# Nanobody mutations against a Photorhabdus tail fiber domain

The nanobody covers a patch of strands and flanking loops, mixing nonpolar, polar and charged side chains, on a putative tail fiber protein from Photorhabdus with a gp53-like C-terminal domain. All structures and binding effects here are computed, not measured.

Target: MNNKSDEDLELFGIASWREDNAPQVIQQWGIVTRVADKTPVLFPRPFPNACYNVQLTLKAVDDNGYDVASVRAENVSASGFTYCAGEGEIVAFWFAIGS

Starting nanobody: QWQLVESGGGLVQAGGSLRLSCTASGFKYENSYRGWYRQTAGNEREWVAFIQNEQDINYADSVKGRFTISRDNAKNTVYLQMNSLKPEDTAVYYCAAWVNAGDMQVAVTMYWGQGTPVTVSS

A model of the two together, with the target as the first chain:
């Protein structure tokens, strides 16, 4: 049963493809809203083998007049990562690639 | 329906130990990130520890070497063993769970416990 609205599907997703004799390439994406200095992110589905890379782009910022540009993805695993952010780095887009 | 219940908080002298427990109901345990946060008056919650599985455990620098997080999937329970406690560890401790519910669920639902107070006297 699909309980997600079309809006939710636009904000989160997973796509994959495979060439002959190669590992499946899996792309996943979403949004994270900060709950504290560290916020875990679970991928919609764990990568079967590994997450190779996570990219972050700030979506919503409350900077109070200081630089807000040091967000990080830490503890990257097949199941997720940790969004590390200061108080002004409220929301980020994330994109992950692996297999 | 989804519920986290913490226990094990209390008053302890500096240098002492406490073991916090967080039992969850209403979701599958193997598809969750579990963790602990703590909060002092007037401050936002700060992260303490996360566990996905035995090979995916992380701690805040301020607690490394003193605190140990573990999980018992059969009991759907996460533990925080707090040793060598300092007055600075005084806070309300919250457990948290991030759960991916449903087949086509692309968003993760987050749950908080009610909090368990810990006071470390000098």
């Amino acid at each position: 049963m699909n309980n997600k609205s079309d809006e939710d599907l636009e904000l989160f997703g997973i796509a994959s493809w495979r060439e002959d004799n190669a590992p499946q390439v899996i792309q996943q994406w979403g949004i994270v809203t900060r709950v504290a200095d560290k916020t875990p992110v679970l991928f919609p589905r764990p990568f079967p083998n590994a997450c190779y890379n996570v990219q972050l782009t700030l979506k919503a910022v409350d900077d109070n007049g200081y630089d807000v540009a040091s967000v990080r993805a830490e503890n990257v695993s097949a199941s997720g990562f940790t969004y590390c952010a200061g108080e002004g780095e409220i929301v980020a887009f994330w994109f992950a690639i692996g297999s | 329906q989804w519920q986290l219940v913490e226990s094990g908080g209390g008053l302890v002298q500096a240098g002492g130990s406490l073991r916090l427990s967080c039992t969850a109901s209403g979701f599958k345990y193997e598809n969750s990130y579990r963790g602990w946060y703590r909060q002092t008056a007037g401050n936002e919650r700060e992260w303490v520890a996360f566990i996905q599985n035995e090979q995916d455990i992380n701690y805040a620098d301020s607690v490394k070497g003193r605190f140990t997080i573990s999980r018992d999937n059969a009991k759907n329970t996460v533990y925080l063993q707090m040793n060598s406690l300092k007055p600075e560890d005084t806070a309300v401790y919250y457990c948290a769970a991030w759960v991916n519910a449903g087949d086509m669920q692309v968003a993760v639902t987050m749950y908080w416990g009610q909090g368990t107070p810990v006071t470390v006297s000098s």

Numbering is sequential along each chain, not by an antibody scheme. Each candidate is compared with the parent, the best design so far.

## Tyr33Asp, Asn58Ser, Asn100Tyr

This candidate ranks far lower. The parent's Tyr33 (CDR1) rests on target Pro40 and Leu42, its Asn58 (CDR2) meets target Asn75, and its Asn100 (CDR3) hydrogen-bonds to the target's Pro44 backbone. The candidate cannot be placed reliably, but aspartate may be costly against nonpolar side chains.

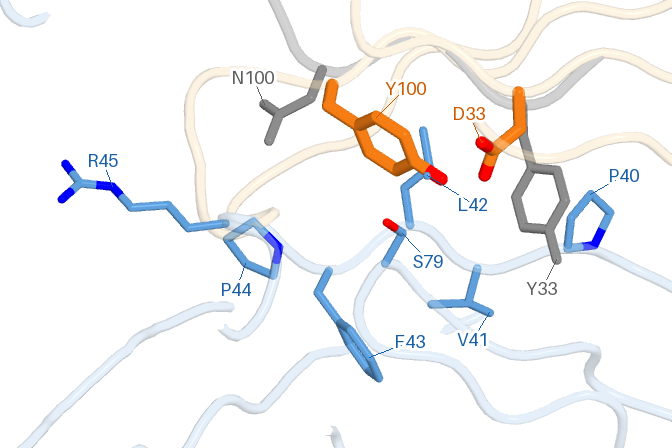
Tyr33Asp and Asn100Tyr overlaid on the parent's pose near target Pro40, Leu42 and Pro44, with old side chains gray, new ones orange and target residues blue. The close-ups each come from a single predicted structure, whose polar contacts are dashed; the discussion ignores those that don't recur across predictions.

## Tyr33Phe, Asp56His, Asn58Leu

These mutations are expected to hurt. Phenylalanine keeps the ring at binder position 33, while histidine replaces a CDR2 aspartate that hydrogen-bonds to target Ser77. The new pose is uncertain, leaving the cause open.

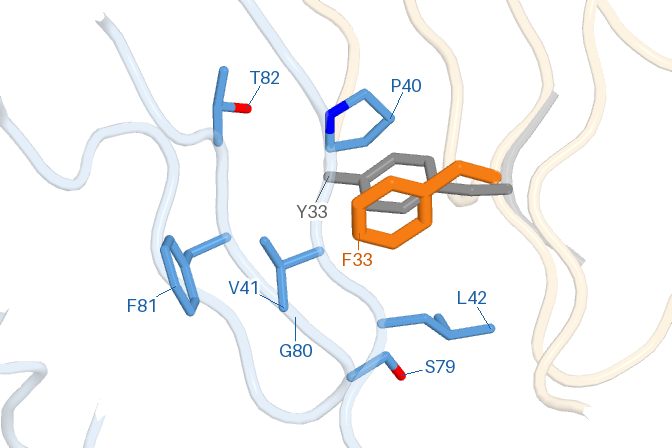
Tyr33Phe beside target Pro40 and Leu42.

## Tyr33Leu, Phe50Ile, Trp98Phe

The calculation strongly disfavors this combination. Binder Tyr33, Phe50 (CDR2) and Trp98 (CDR3) all lie against target Pro40. Shrinking them together may loosen that enclosure, though no dependable pose confirms it.

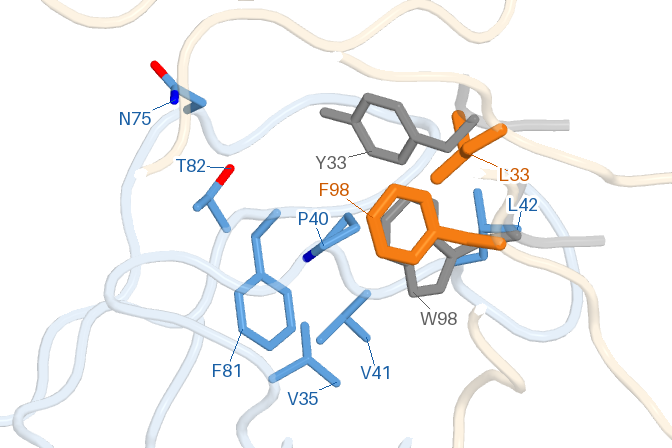
Tyr33Leu and Trp98Phe near target Val35, Pro40 and Leu42.

## Asn100Leu, Val108Gln

This pair ranks higher and is carried forward. Binder Leu100 trades a hydrogen bond for nonpolar contact with target Leu42 and Pro44. Gln108, also in CDR3, keeps valine's contact with target Leu42, adds Val41, and hydrogen-bonds to the backbone of Pro40 and Leu42. Its longer, amide-tipped side chain seems suited to this strand.

Elsewhere, binder Tyr33 reaches target Val41, and the backbones of binder Met104 and Gln105 bond to target Arg45. Neither mutation can be credited alone.

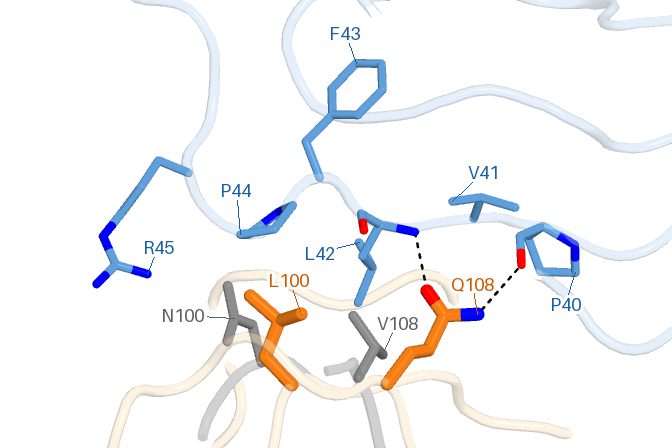
Asn100Leu and Val108Gln along target Pro40, Leu42 and Pro44.

## Val99Lys, Leu100Asp

These CDR3 mutations are disfavored. Binder Val99 only grazes target Leu42, whereas Leu100 covers it and Pro44. Charging this nonpolar contact plausibly hurts, but the candidate's placement is unresolved.

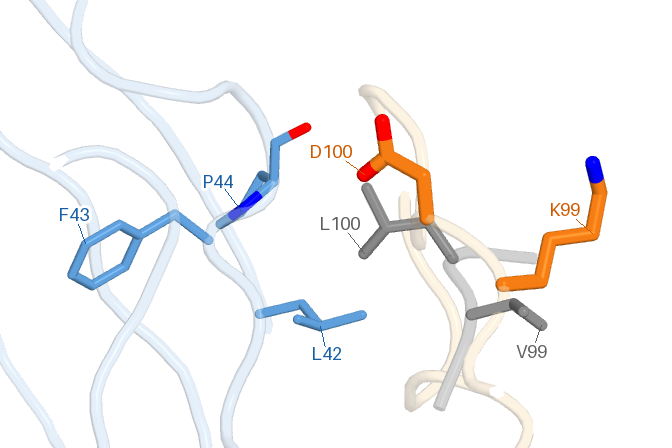
Val99Lys and Leu100Asp near target Leu42 and Pro44.

## Asn31Tyr, Asn58Gly

The pair ranks far below the parent. Tyrosine adds bulk where CDR1 skims target Leu42 and Pro46, and glycine removes the side chain meeting target Asn75. Without a trustworthy pose, either could be responsible.

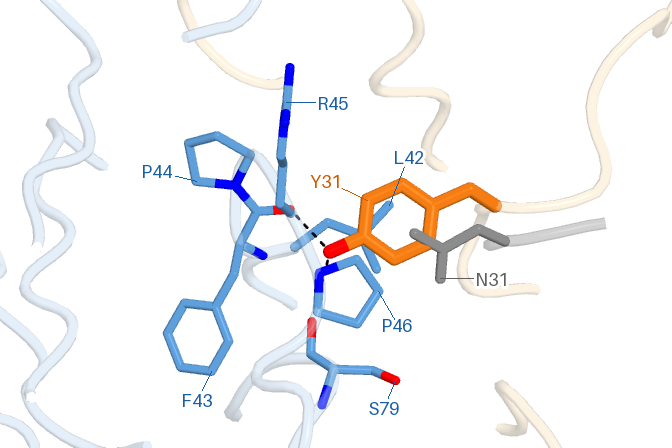
Asn31Tyr near target Leu42 and Pro46.

## Tyr33Val

Tyr33Val is expected to help and joins the parent. Valine retains contact with target Pro40 and Leu42 but gives up Val41 and Gly80, and binder Gln52 loses its hydrogen bond to target Ser79. These losses do not explain the gain; a compact nonpolar side chain may simply fit more easily.

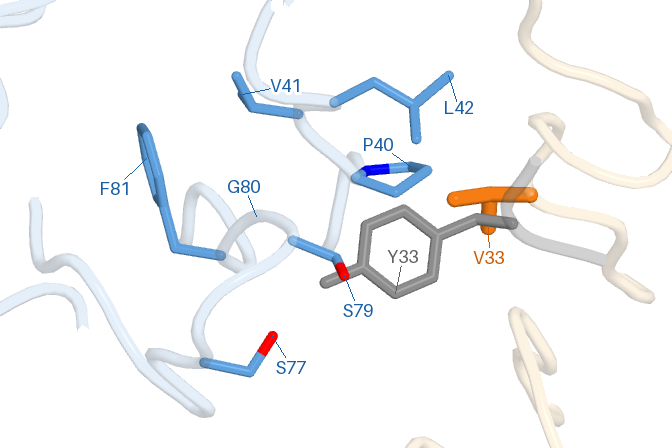
Tyr33Val with target Pro40, Val41, Leu42 and Gly80.

## Phe50Asn, Asp56Glu, Ala107Leu

This candidate is heavily disfavored. Binder Phe50 lies across target Lys38, Thr39 and Pro40, while asparagine merely brushes Pro40 and Thr82. In CDR3, Leu107 loses alanine's contact with target Phe12, and the backbone bonds to target Arg45 disappear. Gains, including hydrogen bonds from binder Glu56 to target Ser77 and Ser79, apparently cannot compensate.

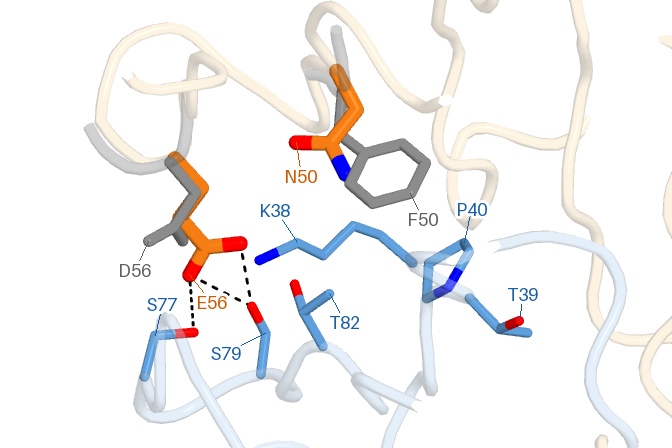
Phe50Asn and Asp56Glu near target Lys38, Pro40, Ser77 and Ser79.

## Asp56Arg

Asp56Arg ranks far lower. The parent's aspartate only just reaches target Ser77 and Ser79, so lost contacts explain little. Arginine's length or opposite charge may matter, but its position cannot be modelled with confidence.

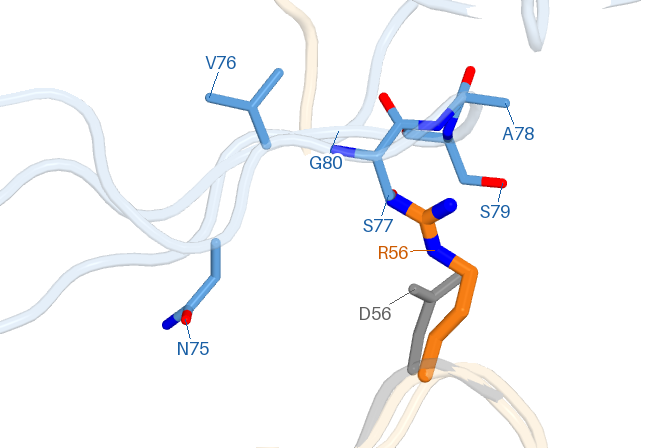
Asp56Arg overlaid on the parent's pose near target Ser77 and Ser79.

## Asn31Asp, Gln105Arg

These mutations leave the ranking about level, and the parent stays. Binder residue 31 still skims target Leu42. Binder Arg105 loses the backbone bond to target Arg45 and only grazes Pro44, while binder Ala107 leaves target Phe12. Those contacts appear dispensable here.

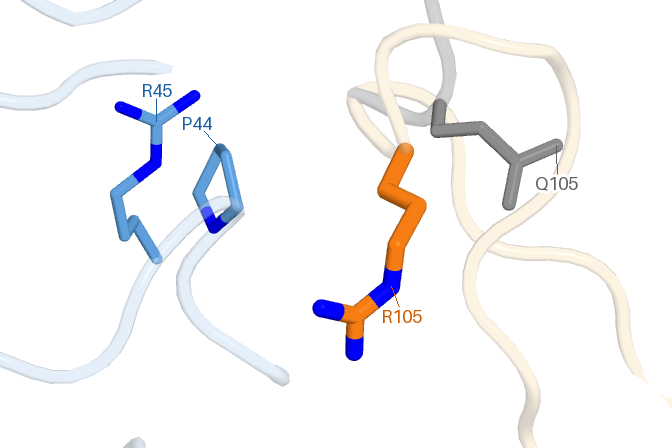
Gln105Arg beside target Pro44 and Arg45.

## Gln105Tyr

Gln105Tyr is essentially neutral and is not kept. Tyrosine lightly touches target Phe12 and Pro44. CDR3 loses its backbone bonds to target Arg45 and some packing against Leu9 and Phe12, suggesting that this stretch contributes little.

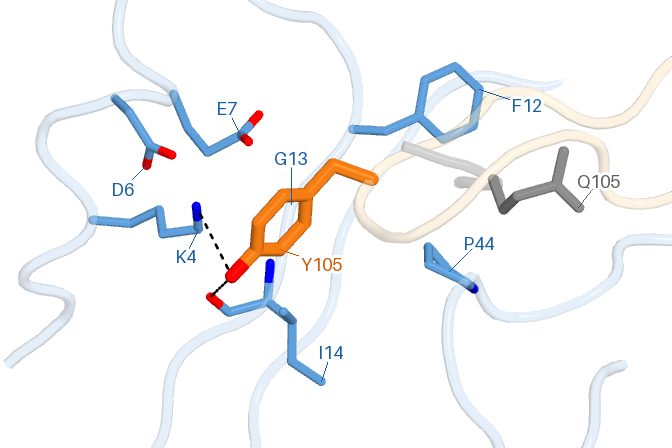
Gln105Tyr near target Phe12 and Pro44, with the parent overlaid on the new pose.

## Phe50Tyr, Leu100Phe, Gln108Asp

Together these are expected to hurt badly. They add a hydroxyl near target Lys38 and Pro40, add bulk near Leu42, and remove the amide that bonds to the target backbone. No reliable structure separates these effects.

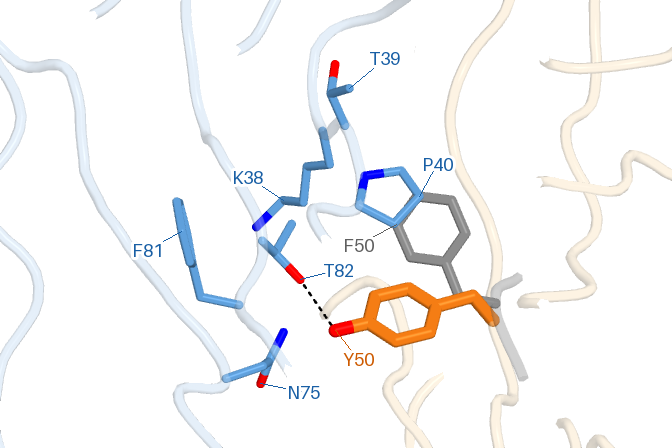
Phe50Tyr near target Lys38, Thr39 and Pro40.

## Trp98Met, Gln105Tyr

This candidate roughly ties with the parent and is not kept. Methionine preserves tryptophan's contact with target Pro40, so binder position 98 seems not to require a ring. Binder Tyr105 has no stable partner. New packing on target Pro40 and Leu42 accompanies losses at Thr39, Arg45 and Phe12.

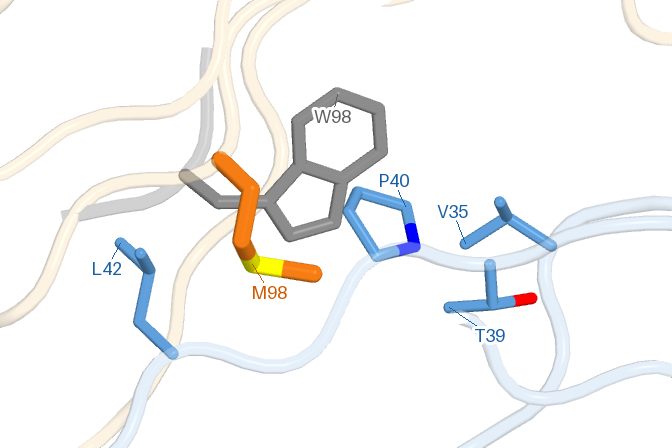
Trp98Met near target Val35 and Pro40.

## Leu100Ile, Gln108Asp

The pair ranks lower. Binder Ile100 keeps target Leu42 but loses Pro44. Binder Asp108 loses glutamine's backbone bonds and its contact with target Val41, probably because aspartate is shorter and cannot donate a side-chain hydrogen bond. Added packing from binder Trp98 onto target Val35 and Thr39 does not rescue the candidate.

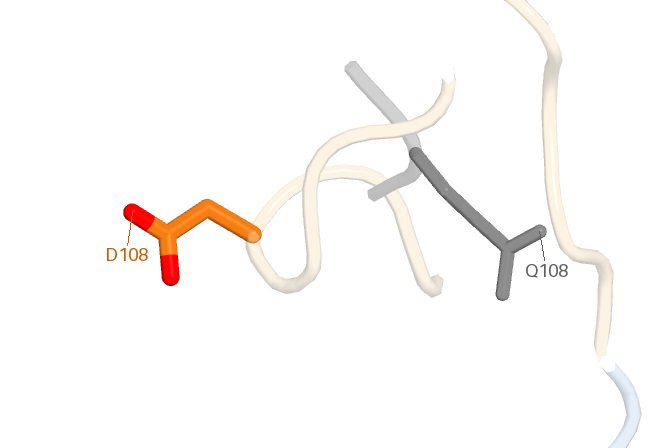
Gln108Asp with the parent overlaid on the new pose and no target residue close enough to draw.

## Ser32Tyr, Gly102Tyr, Val106Lys

The calculation sharply disfavors these mutations. Binder Ser32 (CDR1) and Gly102 (CDR3) scarcely reach target Leu42 and Asp8, respectively, while binder Val106 sits against target Phe12 and Pro44. Crowding by tyrosine or burial of lysine could be the cause, although the pose is uncertain.

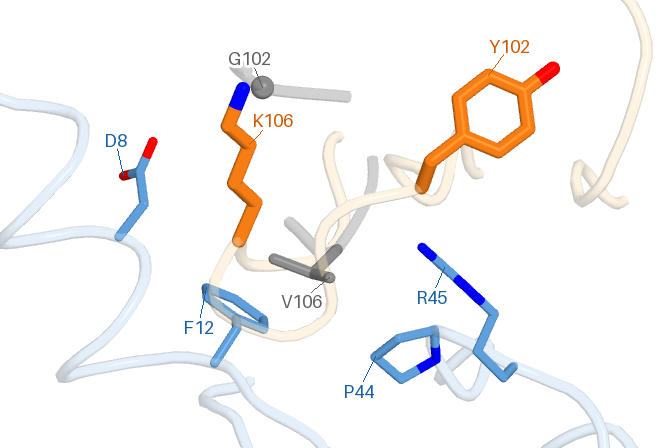
Val106Lys and Gly102Tyr overlaid on the parent's pose near target Asp8, Phe12 and Pro44.

## Val33Lys, Asn58Arg, Leu100Phe

This candidate ranks much lower. It puts positive charges where the parent meets target Pro40, Leu42 and Asn75, and a larger side chain near Pro44. Lysine seems ill suited to the nonpolar patch, but no credible placement tests that idea.

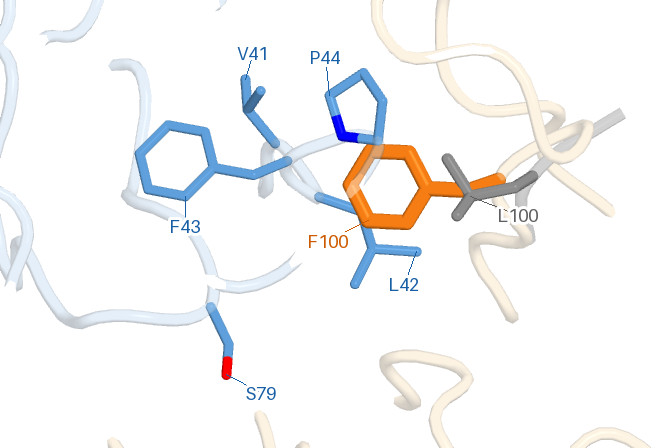
Leu100Phe overlaid on the parent's pose near target Leu42 and Pro44.

## Asp56Arg, Trp98Phe, Met110Val

This combination is favored and becomes the parent. Where aspartate made only glancing contact, binder Arg56 hydrogen-bonds to the backbone of target Val41 and Phe81 and lies against Gly80 and Phe81. Binder Phe98 keeps target Pro40 and adds Val35, which binder Val110 (CDR3) now brushes; methionine had no stable contact. Binder Gln52 regains its bond to target Ser79, while the bonds to target Arg45 go.

Asp56Arg alone ranks far lower on the same parent, so its effect appears to depend on one or both CDR3 mutations. Perhaps their smaller size lets the nanobody settle where arginine can reach backbone carbonyls.

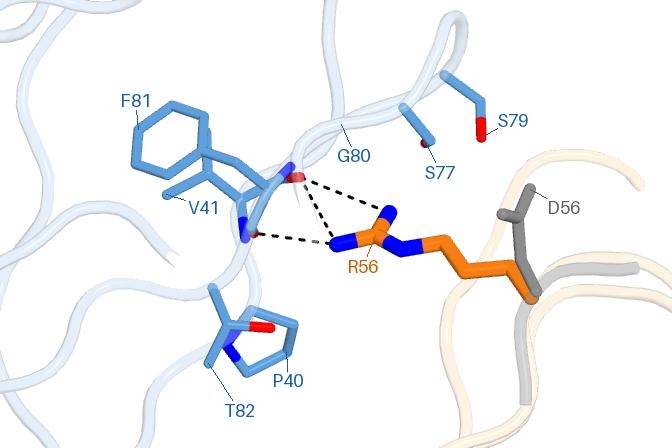
Asp56Arg with target Val41, Gly80 and Phe81.

## Asn31Phe

Asn31Phe makes no clear difference and is not kept. Like asparagine, phenylalanine only skims target Leu42. A new hydrogen bond from binder Asp103 to the target's Ser5 backbone brings no evident benefit.

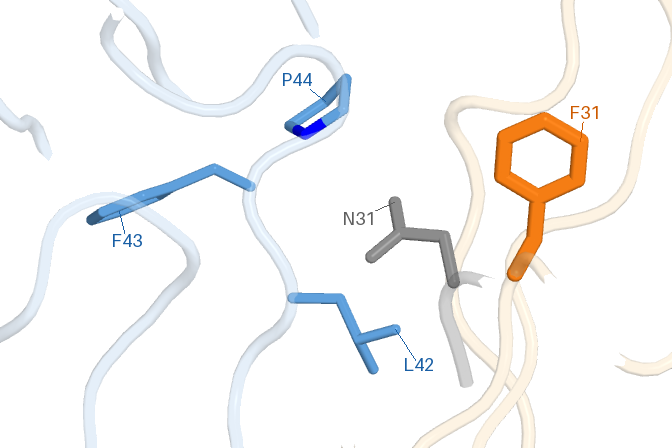
Asn31Phe near target Leu42 and Phe43.

## The resulting design

The best design carries Tyr33Val, Asp56Arg, Trp98Phe, Asn100Leu, Val108Gln and Met110Val. It ranks far above the start, and its interface is predicted with moderate confidence.

Final nanobody: QWQLVESGGGLVQAGGSLRLSCTASGFKYENSVRGWYRQTAGNEREWVAFIQNEQRINYADSVKGRFTISRDNAKNTVYLQMNSLKPEDTAVYYCAAFVLAGDMQVAQTVYWGQGTPVTVSS

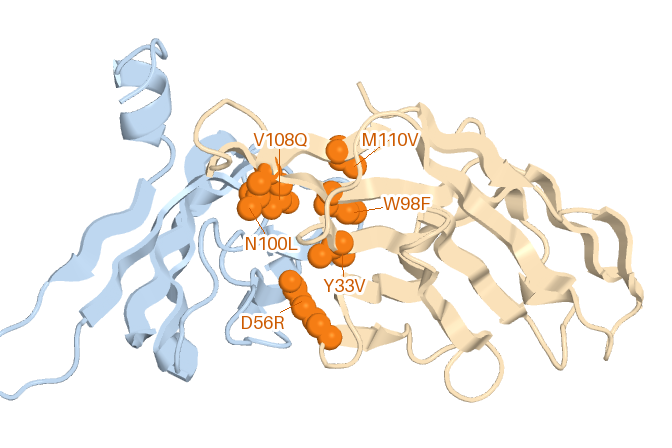
The final complex, with the target pale blue, the binder pale orange and mutated side chains as orange spheres.

## What this target wants

The predictions favor nonpolar cover over target Val35, Pro40, Leu42 and Pro44, supplied by the binder's compact Val33, aromatic Phe50, and hydrophobic Phe98 and Leu100. Binder Val106 extends that cover to target Phe12. They also favor long hydrogen-bond donors that reach the target backbone: binder Gln108, and Arg56, which is favored only in the candidate that also has Phe98 and Val110.

Binder framework residues Tyr37, Glu44, Arg45, Trp47 and Trp112 contact the target from Arg34 to Lys38, but are untested. Binder position 105 tolerates change, and position 31 offers no predicted gain.

The calculations argue against charges at binder positions 33, 100 and 106, aspartate at 108, and replacing Phe50 or Asn58. Each warning is tentative, because it rests on candidates with several mutations.